Student: The target is a DNA-binding transcriptional regulator from Enterobacteriaceae, possibly just one domain of it.

Target sequence: MKHELSSMKAFVILAESSSFNNAAKLLNITQPALTRRIKKMEEDLHIQLFERTTRKVTLTKAGKRLLPEARELIKKIR

Starting antibody Fv, with heavy (HC) and light (LC) chains each numbered sequentially: VH: EVQLVQSGAEVKKPGESLRISCKGSGYTFTEFLFEWVRQMPGKGLEWMGDIFLGDSFTTYSPSFQGHVTISADKSISTAYLQWSSLKASDTAMYYCARTYTYGLSLEQYWGQGTLVTVSS VL: DIVMTQTPLSLPVTPGEPASISCKSSQSKNDNGTTFFLLTWYLQKPGQSPQLLIYWVWDRASGVPDRFSGSGSGTDFTLKISRVEAEDVGVYYCQNLLSDPWTFGQGTKLEIK

Here is the predicted structure of the unmutated complex.
Amino acid sequence: MKHELSSMKAFVILAESSSFNNAAKLLNITQPALTRRIKKMEEDLHIQLFERTTRKVTLTKAGKRLLPEARELIKKIR
Amino acid sequence: EVQLVQSGAEVKKPGESLRISCKGSGYTFTEFLFEWVRQMPGKGLEWMGDIFLGDSFTTYSPSFQGHVTISADKSISTAYLQWSSLKASDTAMYYCARTYTYGLSLEQYWGQGTLVTVSS
Amino acid sequence: DIVMTQTPLSLPVTPGEPASISCKSSQSKNDNGTTFFLLTWYLQKPGQSPQLLIYWVWDRASGVPDRFSGSGSGTDFTLKISRVEAEDVGVYYCQNLLSDPWTFGQGTKLEIK
Repeated sequence: MKHELSSMKAFVILAESSSFNNAAKLLNITQPALTRRIKKMEEDLHIQLFERTTRKVTLTKAGKRLLPEARELIKKIR
Repeated sequence: EVQLVQSGAEVKKPGESLRISCKGSGYTFTEFLFEWVRQMPGKGLEWMGDIFLGDSFTTYSPSFQGHVTISADKSISTAYLQWSSLKASDTAMYYCARTYTYGLSLEQYWGQGTLVTVSS
Repeated sequence: DIVMTQTPLSLPVTPGEPASISCKSSQSKNDNGTTFFLLTWYLQKPGQSPQLLIYWVWDRASGVPDRFSGSGSGTDFTLKISRVEAEDVGVYYCQNLLSDPWTFGQGTKLEIK
């Protein structure tokens, strides 16, 4: 689905970037919109992808496992 | 096509205020990220900061924080760079740029530059 | 802040020769290996605004000739011109889009000699 691919893209850009702000700038969306996109993805997958308790962008173990697959999927579909 | 058109060259004295502009056209989207880049005479490019028109969120390079103000008028797709008190060291070419990501592809557009000369 | 270091700072070449420009970042943003380094290359021709050449290490921007290529990983990146033409004269910059501030390298002036 387009919606799932868009959320996957947001995940990859956020994981590659240092902050929500930087990722939001690259995606040309607001930081609250980025946050909602990530939360939606986490809810849909029933997986927490980023640590809730840090101010830094830190992947969970599940997030680290997903990242290489997400990158590959997005590269193929480009 | 997207174009960025900047305001004209300025000749100013130290202590004067100045606002220069960068207007985007050729596109119906109102949510752009505008960046400002300084190039001092004979020097390289320096990223100054940016503003996202969608929410007016502004980011500054530490080197320029407190020295300039970046603002925008979303209704006319225009970003601004402003000094309250110019210094001779502000003499430079100032570029605006727009960076936009489609998926993982990058599009970028640059304005023609605004030469600011600050001298007694 | 990520510092981008370019070498050489001046690059005289004979038309038809290859050219190679190095850009090194002071750090990678994360401990994960990534294939998406948010690194871009620009050319500023004499008297002109900068123009995007290469983004994401490898990808040519629209209209950029295929004699330009990018490579690299980790902290080490390279822009190559397989055969320099007179129109390639100018200053080449790399830029980090990985984090704020989006720092540029110092520039490499390519000249015909």

Tutor: All structures and binding outcomes here are computed predictions, not experimental measurements.

Student: What happens with HC D50->L, F52->L, F57->I and L104->I together?

Tutor: They are predicted to be severely damaging, with no reliable binding pose. In the starting design, HC D50 in CDR-H2 forms a salt bridge with target K25, HC F52 covers the target's N28 to T30 loop, HC F57 meets target N21, and HC L104 meets target K9. Losing the charge pair is a plausible cause, though four simultaneous substitutions leave that open.

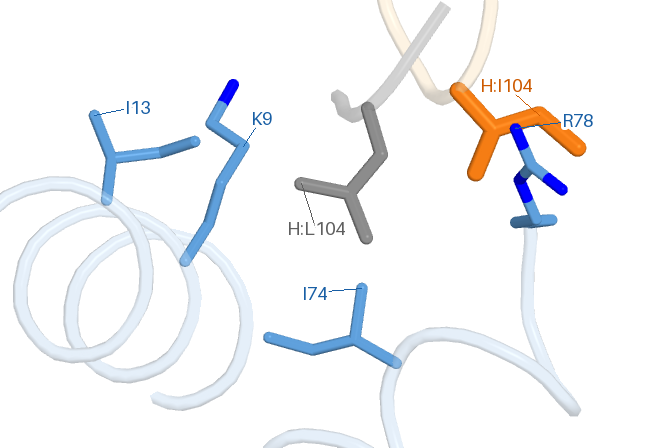
HC L104->I near target K9, I13, I74 and R78, laid onto the earlier pose, with the old side chain gray, the new one orange and target residues blue. These views use one predicted model apiece and draw its polar contacts as dashes; the text goes by what most predictions agree on, which may be fewer bonds.

Student: What about HC F57->M with LC D59->T?

Tutor: The pair is predicted to be tolerated, making no real difference, so the starting design stays. HC M57 only grazes target N21, and LC T59 in CDR-L2 gives up a salt bridge with target R78. Those contacts may be dispensable, or offset by LC L38 newly resting against target E16 and L26.

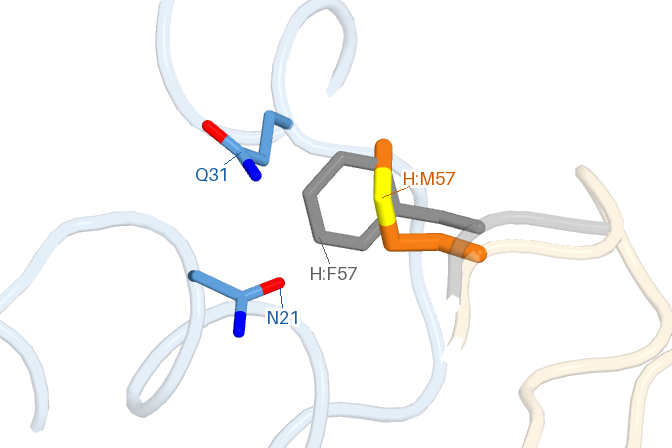
HC F57->M beside target N21 and Q31.

Student: And LC K29->T with D100->V?

Tutor: That variant is predicted to be very damaging, and its placement becomes uncertain. LC K29 has no steady contact to lose here, but LC D100 in CDR-L3 supplies another salt bridge to target K25. Valine cannot balance that charge, making it the likelier culprit.

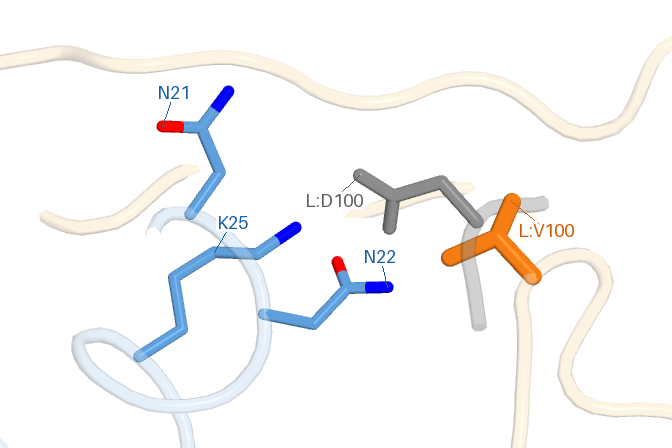
LC D100->V near target N21, N22 and K25.

Student: How do HC E31->N and F57->H fare?

Tutor: They are predicted to be advantageous, and this becomes the best design so far. HC position 31 in CDR-H1 still only brushes target N28. HC H57, however, hydrogen-bonds to target N21, whose amide the phenylalanine could only lean against. A polar ring plausibly suits that partner, although the HC L33 backbone also gains a bond to target N28.

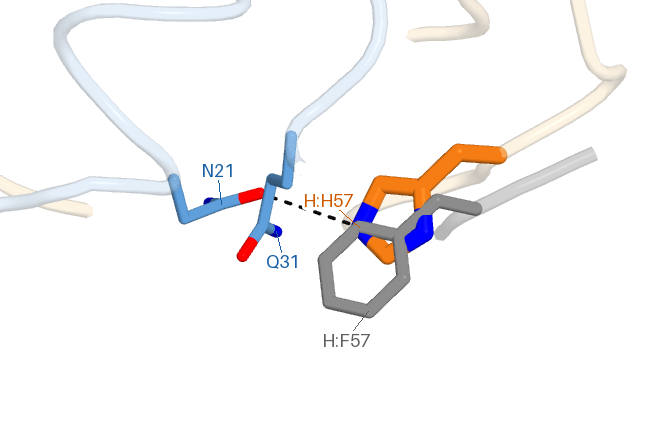
HC F57->H beside target N21 and Q31.

Student: On that new base, what about HC T59->D and LC W102->L?

Tutor: The prediction is severely damaging, with no dependable pose. LC W102 in CDR-L3 hydrogen-bonds to target N22 and lies across target K25 and L26. Leucine has neither the donor nor the broad ring, which probably matters more than replacing HC T59, a marginal neighbor of target N21 and K25.

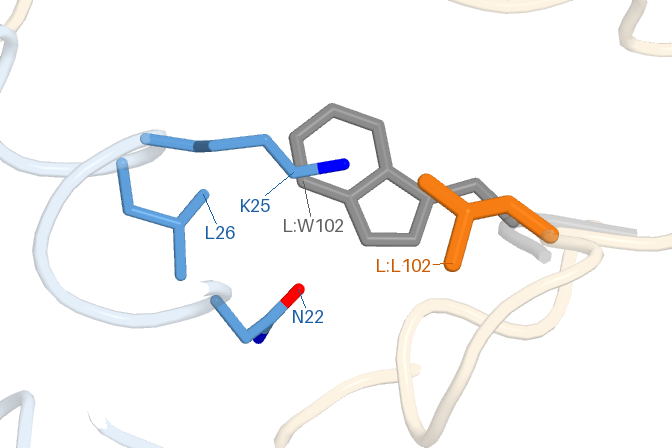
LC W102->L near target N22, K25 and L26, laid onto the earlier pose.

Student: What do LC L97->P and L98->N do?

Tutor: They too are predicted to be highly damaging, leaving the complex poorly defined. Both CDR-L3 leucines bond to target N22 through their backbones, and LC L98 also touches target S17. Proline restricts the backbone and lacks an amide hydrogen, so it may distort this stretch.

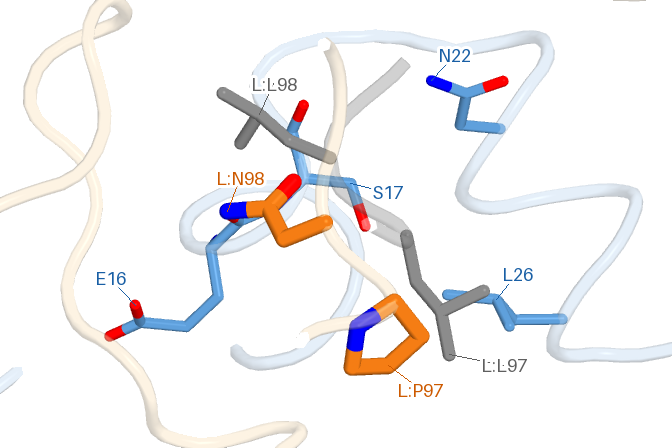
LC L98->N and L97->P near target E16, S17, N22 and L26.

Student: Suppose we combine HC F32->E and L33->F with LC F36->N and L98->F.

Tutor: That is predicted to be damaging. LC F98 adds backbone bonds to target S18, but LC N36 in CDR-L1 loses the ring's packing against target E16 and R71. HC F33 still meets target K25 but drops the backbone bond to target N28, which HC position 32 only skims either way. The losses seem to outweigh the gains.

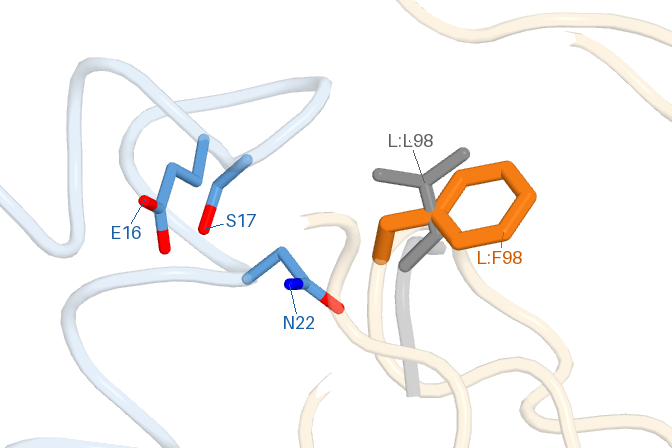
LC L98->F near target E16, S17 and N22.

Student: How about HC G103->F with LC L97->I?

Tutor: This is also predicted to be damaging, despite added contact. Where glycine in CDR-H3 hardly reaches the target, HC F103 lies against target L5, S6 and I77. LC I97 keeps the bond to target N22 and touches target L26. HC L33 and Y100 lose contacts with target N28 while HC T101 gains some, so the contacts give no clear explanation.

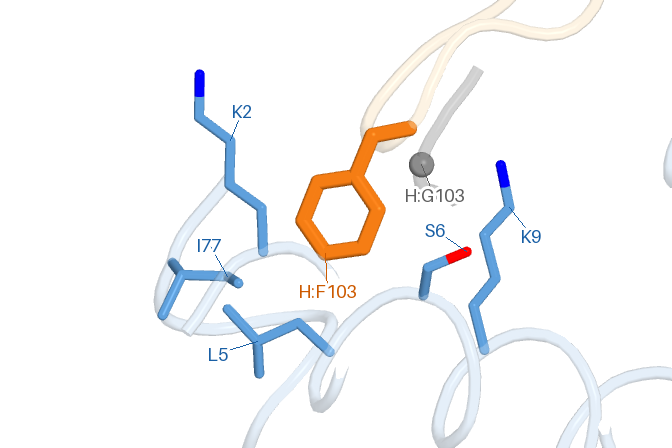
HC G103->F near target L5, S6, K9 and I77, with the old binder laid onto the new pose.

Student: What of HC L33->F with LC D31->S, L97->M and L98->P?

Tutor: The set is predicted to be severely damaging, and no convincing pose emerges. LC D31 is peripheral, but HC L33 contacts target K25 and N28, and proline again enters the segment that binds target N22. Backbone distortion is a reasonable but unproven explanation.

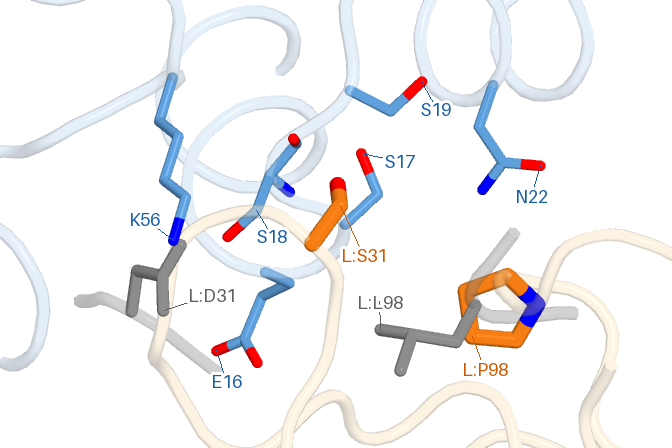
LC L98->P and D31->S near target S17, S18, N22 and K56, laid onto the earlier pose.

Student: And HC D50->E with LC D31->E?

Tutor: Although both keep their charge, they are predicted to be very damaging, again without a trustworthy pose. LC D31 only grazes target S18 and K56, so suspicion falls on HC D50. Its salt bridge with target K25 may need aspartate's shorter reach.

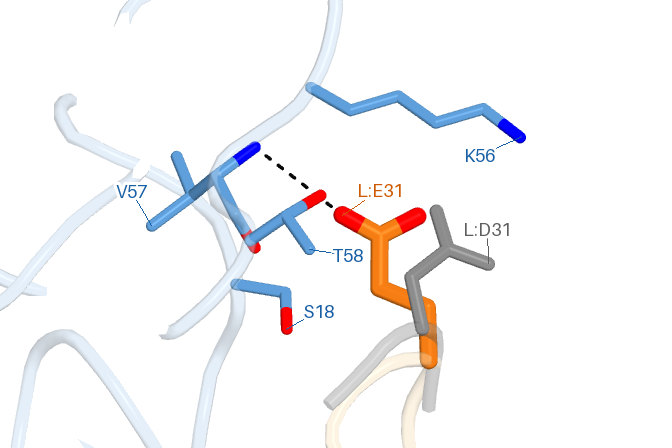
LC D31->E near target S18, K56, V57 and T58.

Student: What happens with HC F52->L and LC L38->F?

Tutor: This pair is predicted to be advantageous and gives the new best design so far. LC L38 in CDR-L1 touches target E16 and S17, and the phenylalanine extends that to target I13 and L26, nonpolar partners that suit its ring. HC L52 loosens its hold on the target's N28 loop, but the pose shifts and HC N31 now hydrogen-bonds there. Either substitution could contribute.

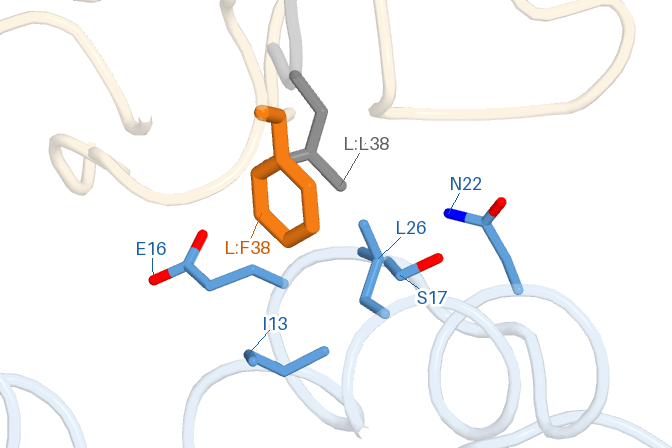
LC L38->F among target I13, E16, S17, N22 and L26.

Student: From there, what about LC K29->R and S99->K?

Tutor: They are predicted to be damaging. In this pose, LC K29 in CDR-L1 hydrogen-bonds to target S18 and the target E16 backbone. Arginine makes no steady contact, perhaps because its broader tip fits poorly. LC position 99 stays marginal to target N22, while LC F36 and W56 lose packing against target R71 and K9, respectively.

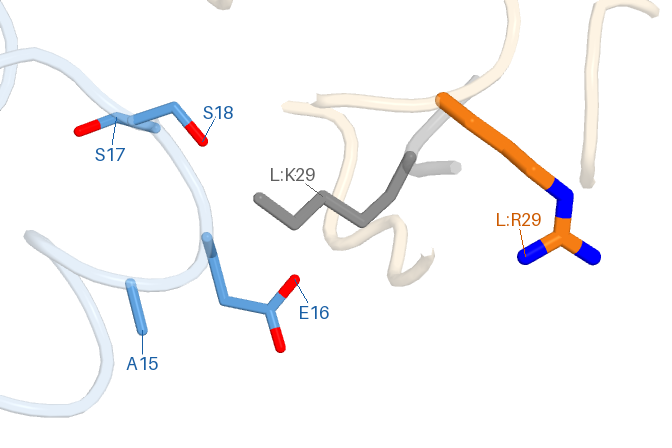
LC K29->R near target A15, E16, S17 and S18.

Student: And HC D55->F with LC L97->I?

Tutor: These are predicted to be strongly damaging, yet the contacts hardly explain it. HC position 55 in CDR-H2 still meets target T30, and LC I97 retains target N22 and L26. Both variants containing that isoleucine fare poorly, but neither isolates it.

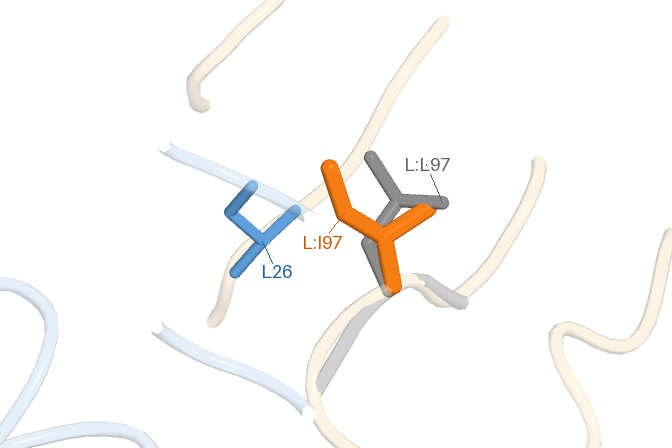
LC L97->I beside target L26.

Student: How do HC Y102->E and L104->F do with LC G33->D and T35->V?

Tutor: Together they are predicted to be advantageous, and all four carry forward into the best design so far. HC F104 in CDR-H3 keeps the leucine's contacts with target L5, I74 and I77 and adds target R78, as suits a larger ring on a mostly nonpolar patch. In CDR-L1, two faint contacts firm up: LC D33 makes a backbone bond to target R71, and LC V35 settles against target E16. HC position 102 has no steady contact before or after. The credit belongs to the group.

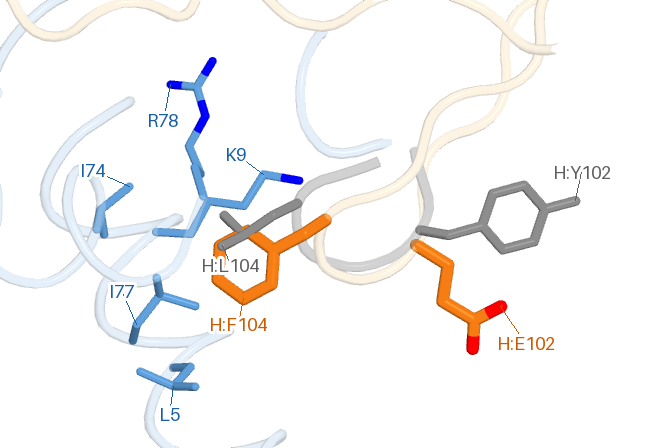
HC L104->F and Y102->E near target L5, K9, I74, I77 and R78.

Student: What follows from HC F32->K and G54->H?

Tutor: The predicted effect is heavily damaging. HC H54 presses against target T30 more than glycine does, and HC position 32 still only brushes target N28. But HC N31 loses its bonds and packing with target N28, suggesting that the substitutions unsettle the fit around this loop.

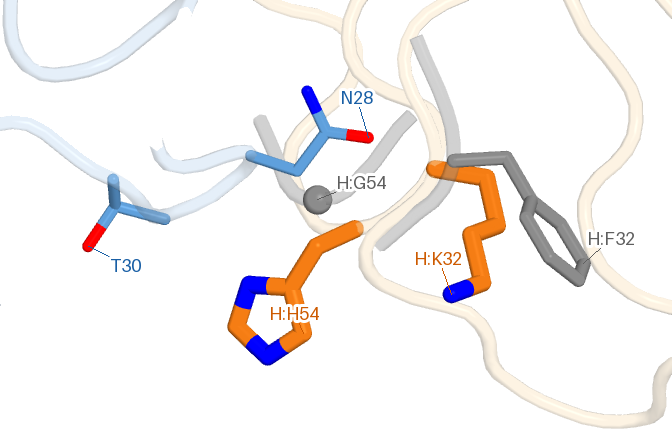
HC G54->H and F32->K near target N28 and T30.

Student: What about HC L52->Y with LC V35->H?

Tutor: This variant is predicted to be very damaging. Unlike the lightly touching leucine, HC Y52 bonds to the target N28 backbone and rests against target N28 and I29. However, the pose shifts, HC N31 loses its grip on target N28, and LC H35 lacks valine's contact with target E16. The tyrosine may displace a better arrangement.

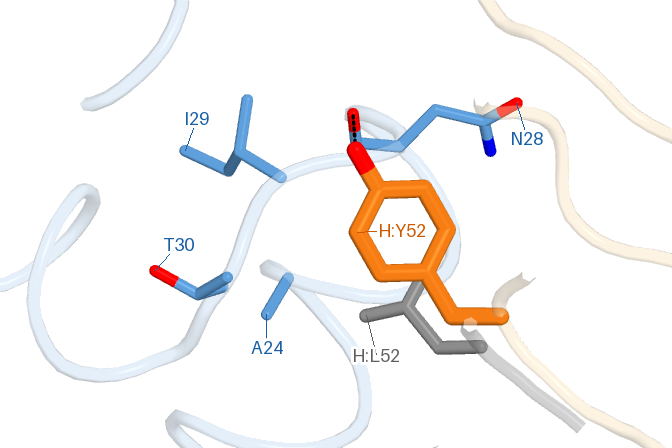
HC L52->Y near target A24, N28, I29 and T30.

Student: And LC D33->L with W102->F?

Tutor: They are predicted to be severely damaging. LC L33 loses the backbone bond to target R71. LC F102 still touches target N22 and K25, but loses both the hydrogen bond to target N22 and the contact with target L26. As with leucine there, tryptophan's size and ring NH appear hard to replace.

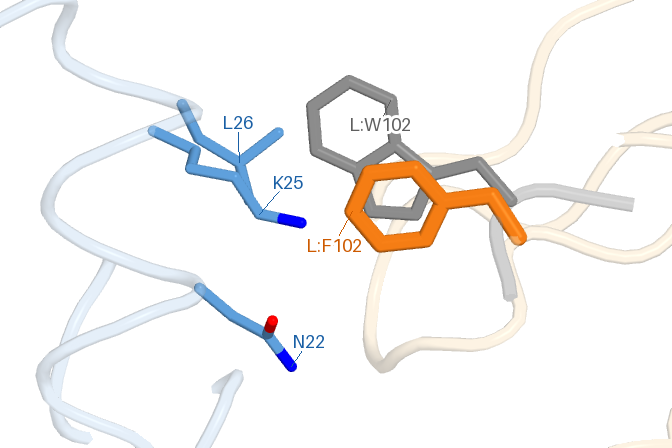
LC W102->F near target N22, K25 and L26.

Student: How about HC L52->I, D55->Q and T101->V with LC D100->E?

Tutor: The combination is predicted to be highly damaging. HC T101 in CDR-H3 hydrogen-bonds to target K9 and fits against target L27 and N28, whereas valine, lacking the hydroxyl, makes only glancing contact. HC I52 remains marginal, HC Q55 keeps target T30, and LC E100 preserves the salt bridge with target K25. The hydroxyl is a likely loss, though HC N31 and L33 also shed contacts.

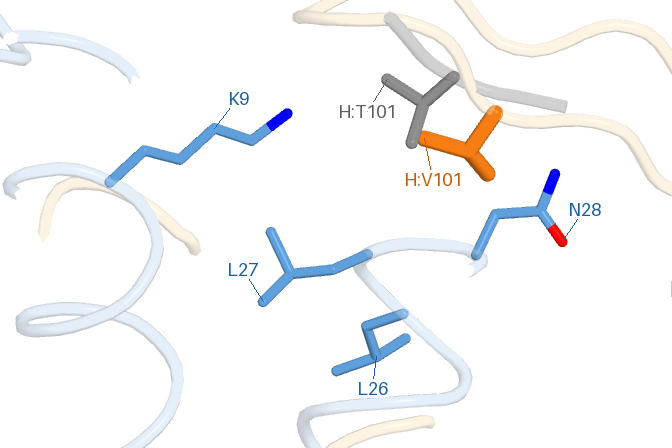
HC T101->V near target K9, L26, L27 and N28.

Student: Which design is best overall?

Tutor: The one carrying HC E31->N, F52->L, F57->H, Y102->E and L104->F with LC G33->D, T35->V and L38->F. It is predicted to be far better than the start, with a confidently modelled interface.

Its sequence: VH: EVQLVQSGAEVKKPGESLRISCKGSGYTFTNFLFEWVRQMPGKGLEWMGDILLGDSHTTYSPSFQGHVTISADKSISTAYLQWSSLKASDTAMYYCARTYTEGFSLEQYWGQGTLVTVSS VL: DIVMTQTPLSLPVTPGEPASISCKSSQSKNDNDTVFFFLTWYLQKPGQSPQLLIYWVWDRASGVPDRFSGSGSGTDFTLKISRVEAEDVGVYYCQNLLSDPWTFGQGTKLEIK

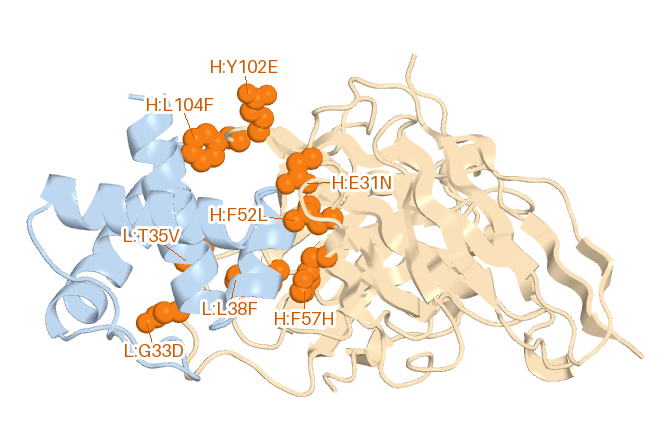
The final complex, with the target pale blue, the binder pale orange and side chains that differ from the start as orange spheres.

Student: So what does this target want from a binder?

Tutor: The predictions favor two aspartates, HC D50 and LC D100, around target K25, with LC W102 spanning target N22, K25 and L26. They favor leucines at LC 97 and 98, whose backbones bind target N22. Polar side chains suit the target's polar sites: HC H57 at N21, HC N31 at N28, HC T101 at K9 and LC K29 near E16. Phenylalanines suit its nonpolar patches: LC F38 at I13 and L26, and HC F104 at L5, I74 and I77.

They disfavor replacing either aspartate, shrinking LC W102, putting proline at LC 97 or 98, and changes that dislodge HC N31 from target N28. Because the substitutions come in groups, these preferences are inferences, but the predictions repeatedly suggest that neither a similar side chain nor an extra contact guarantees a better fit.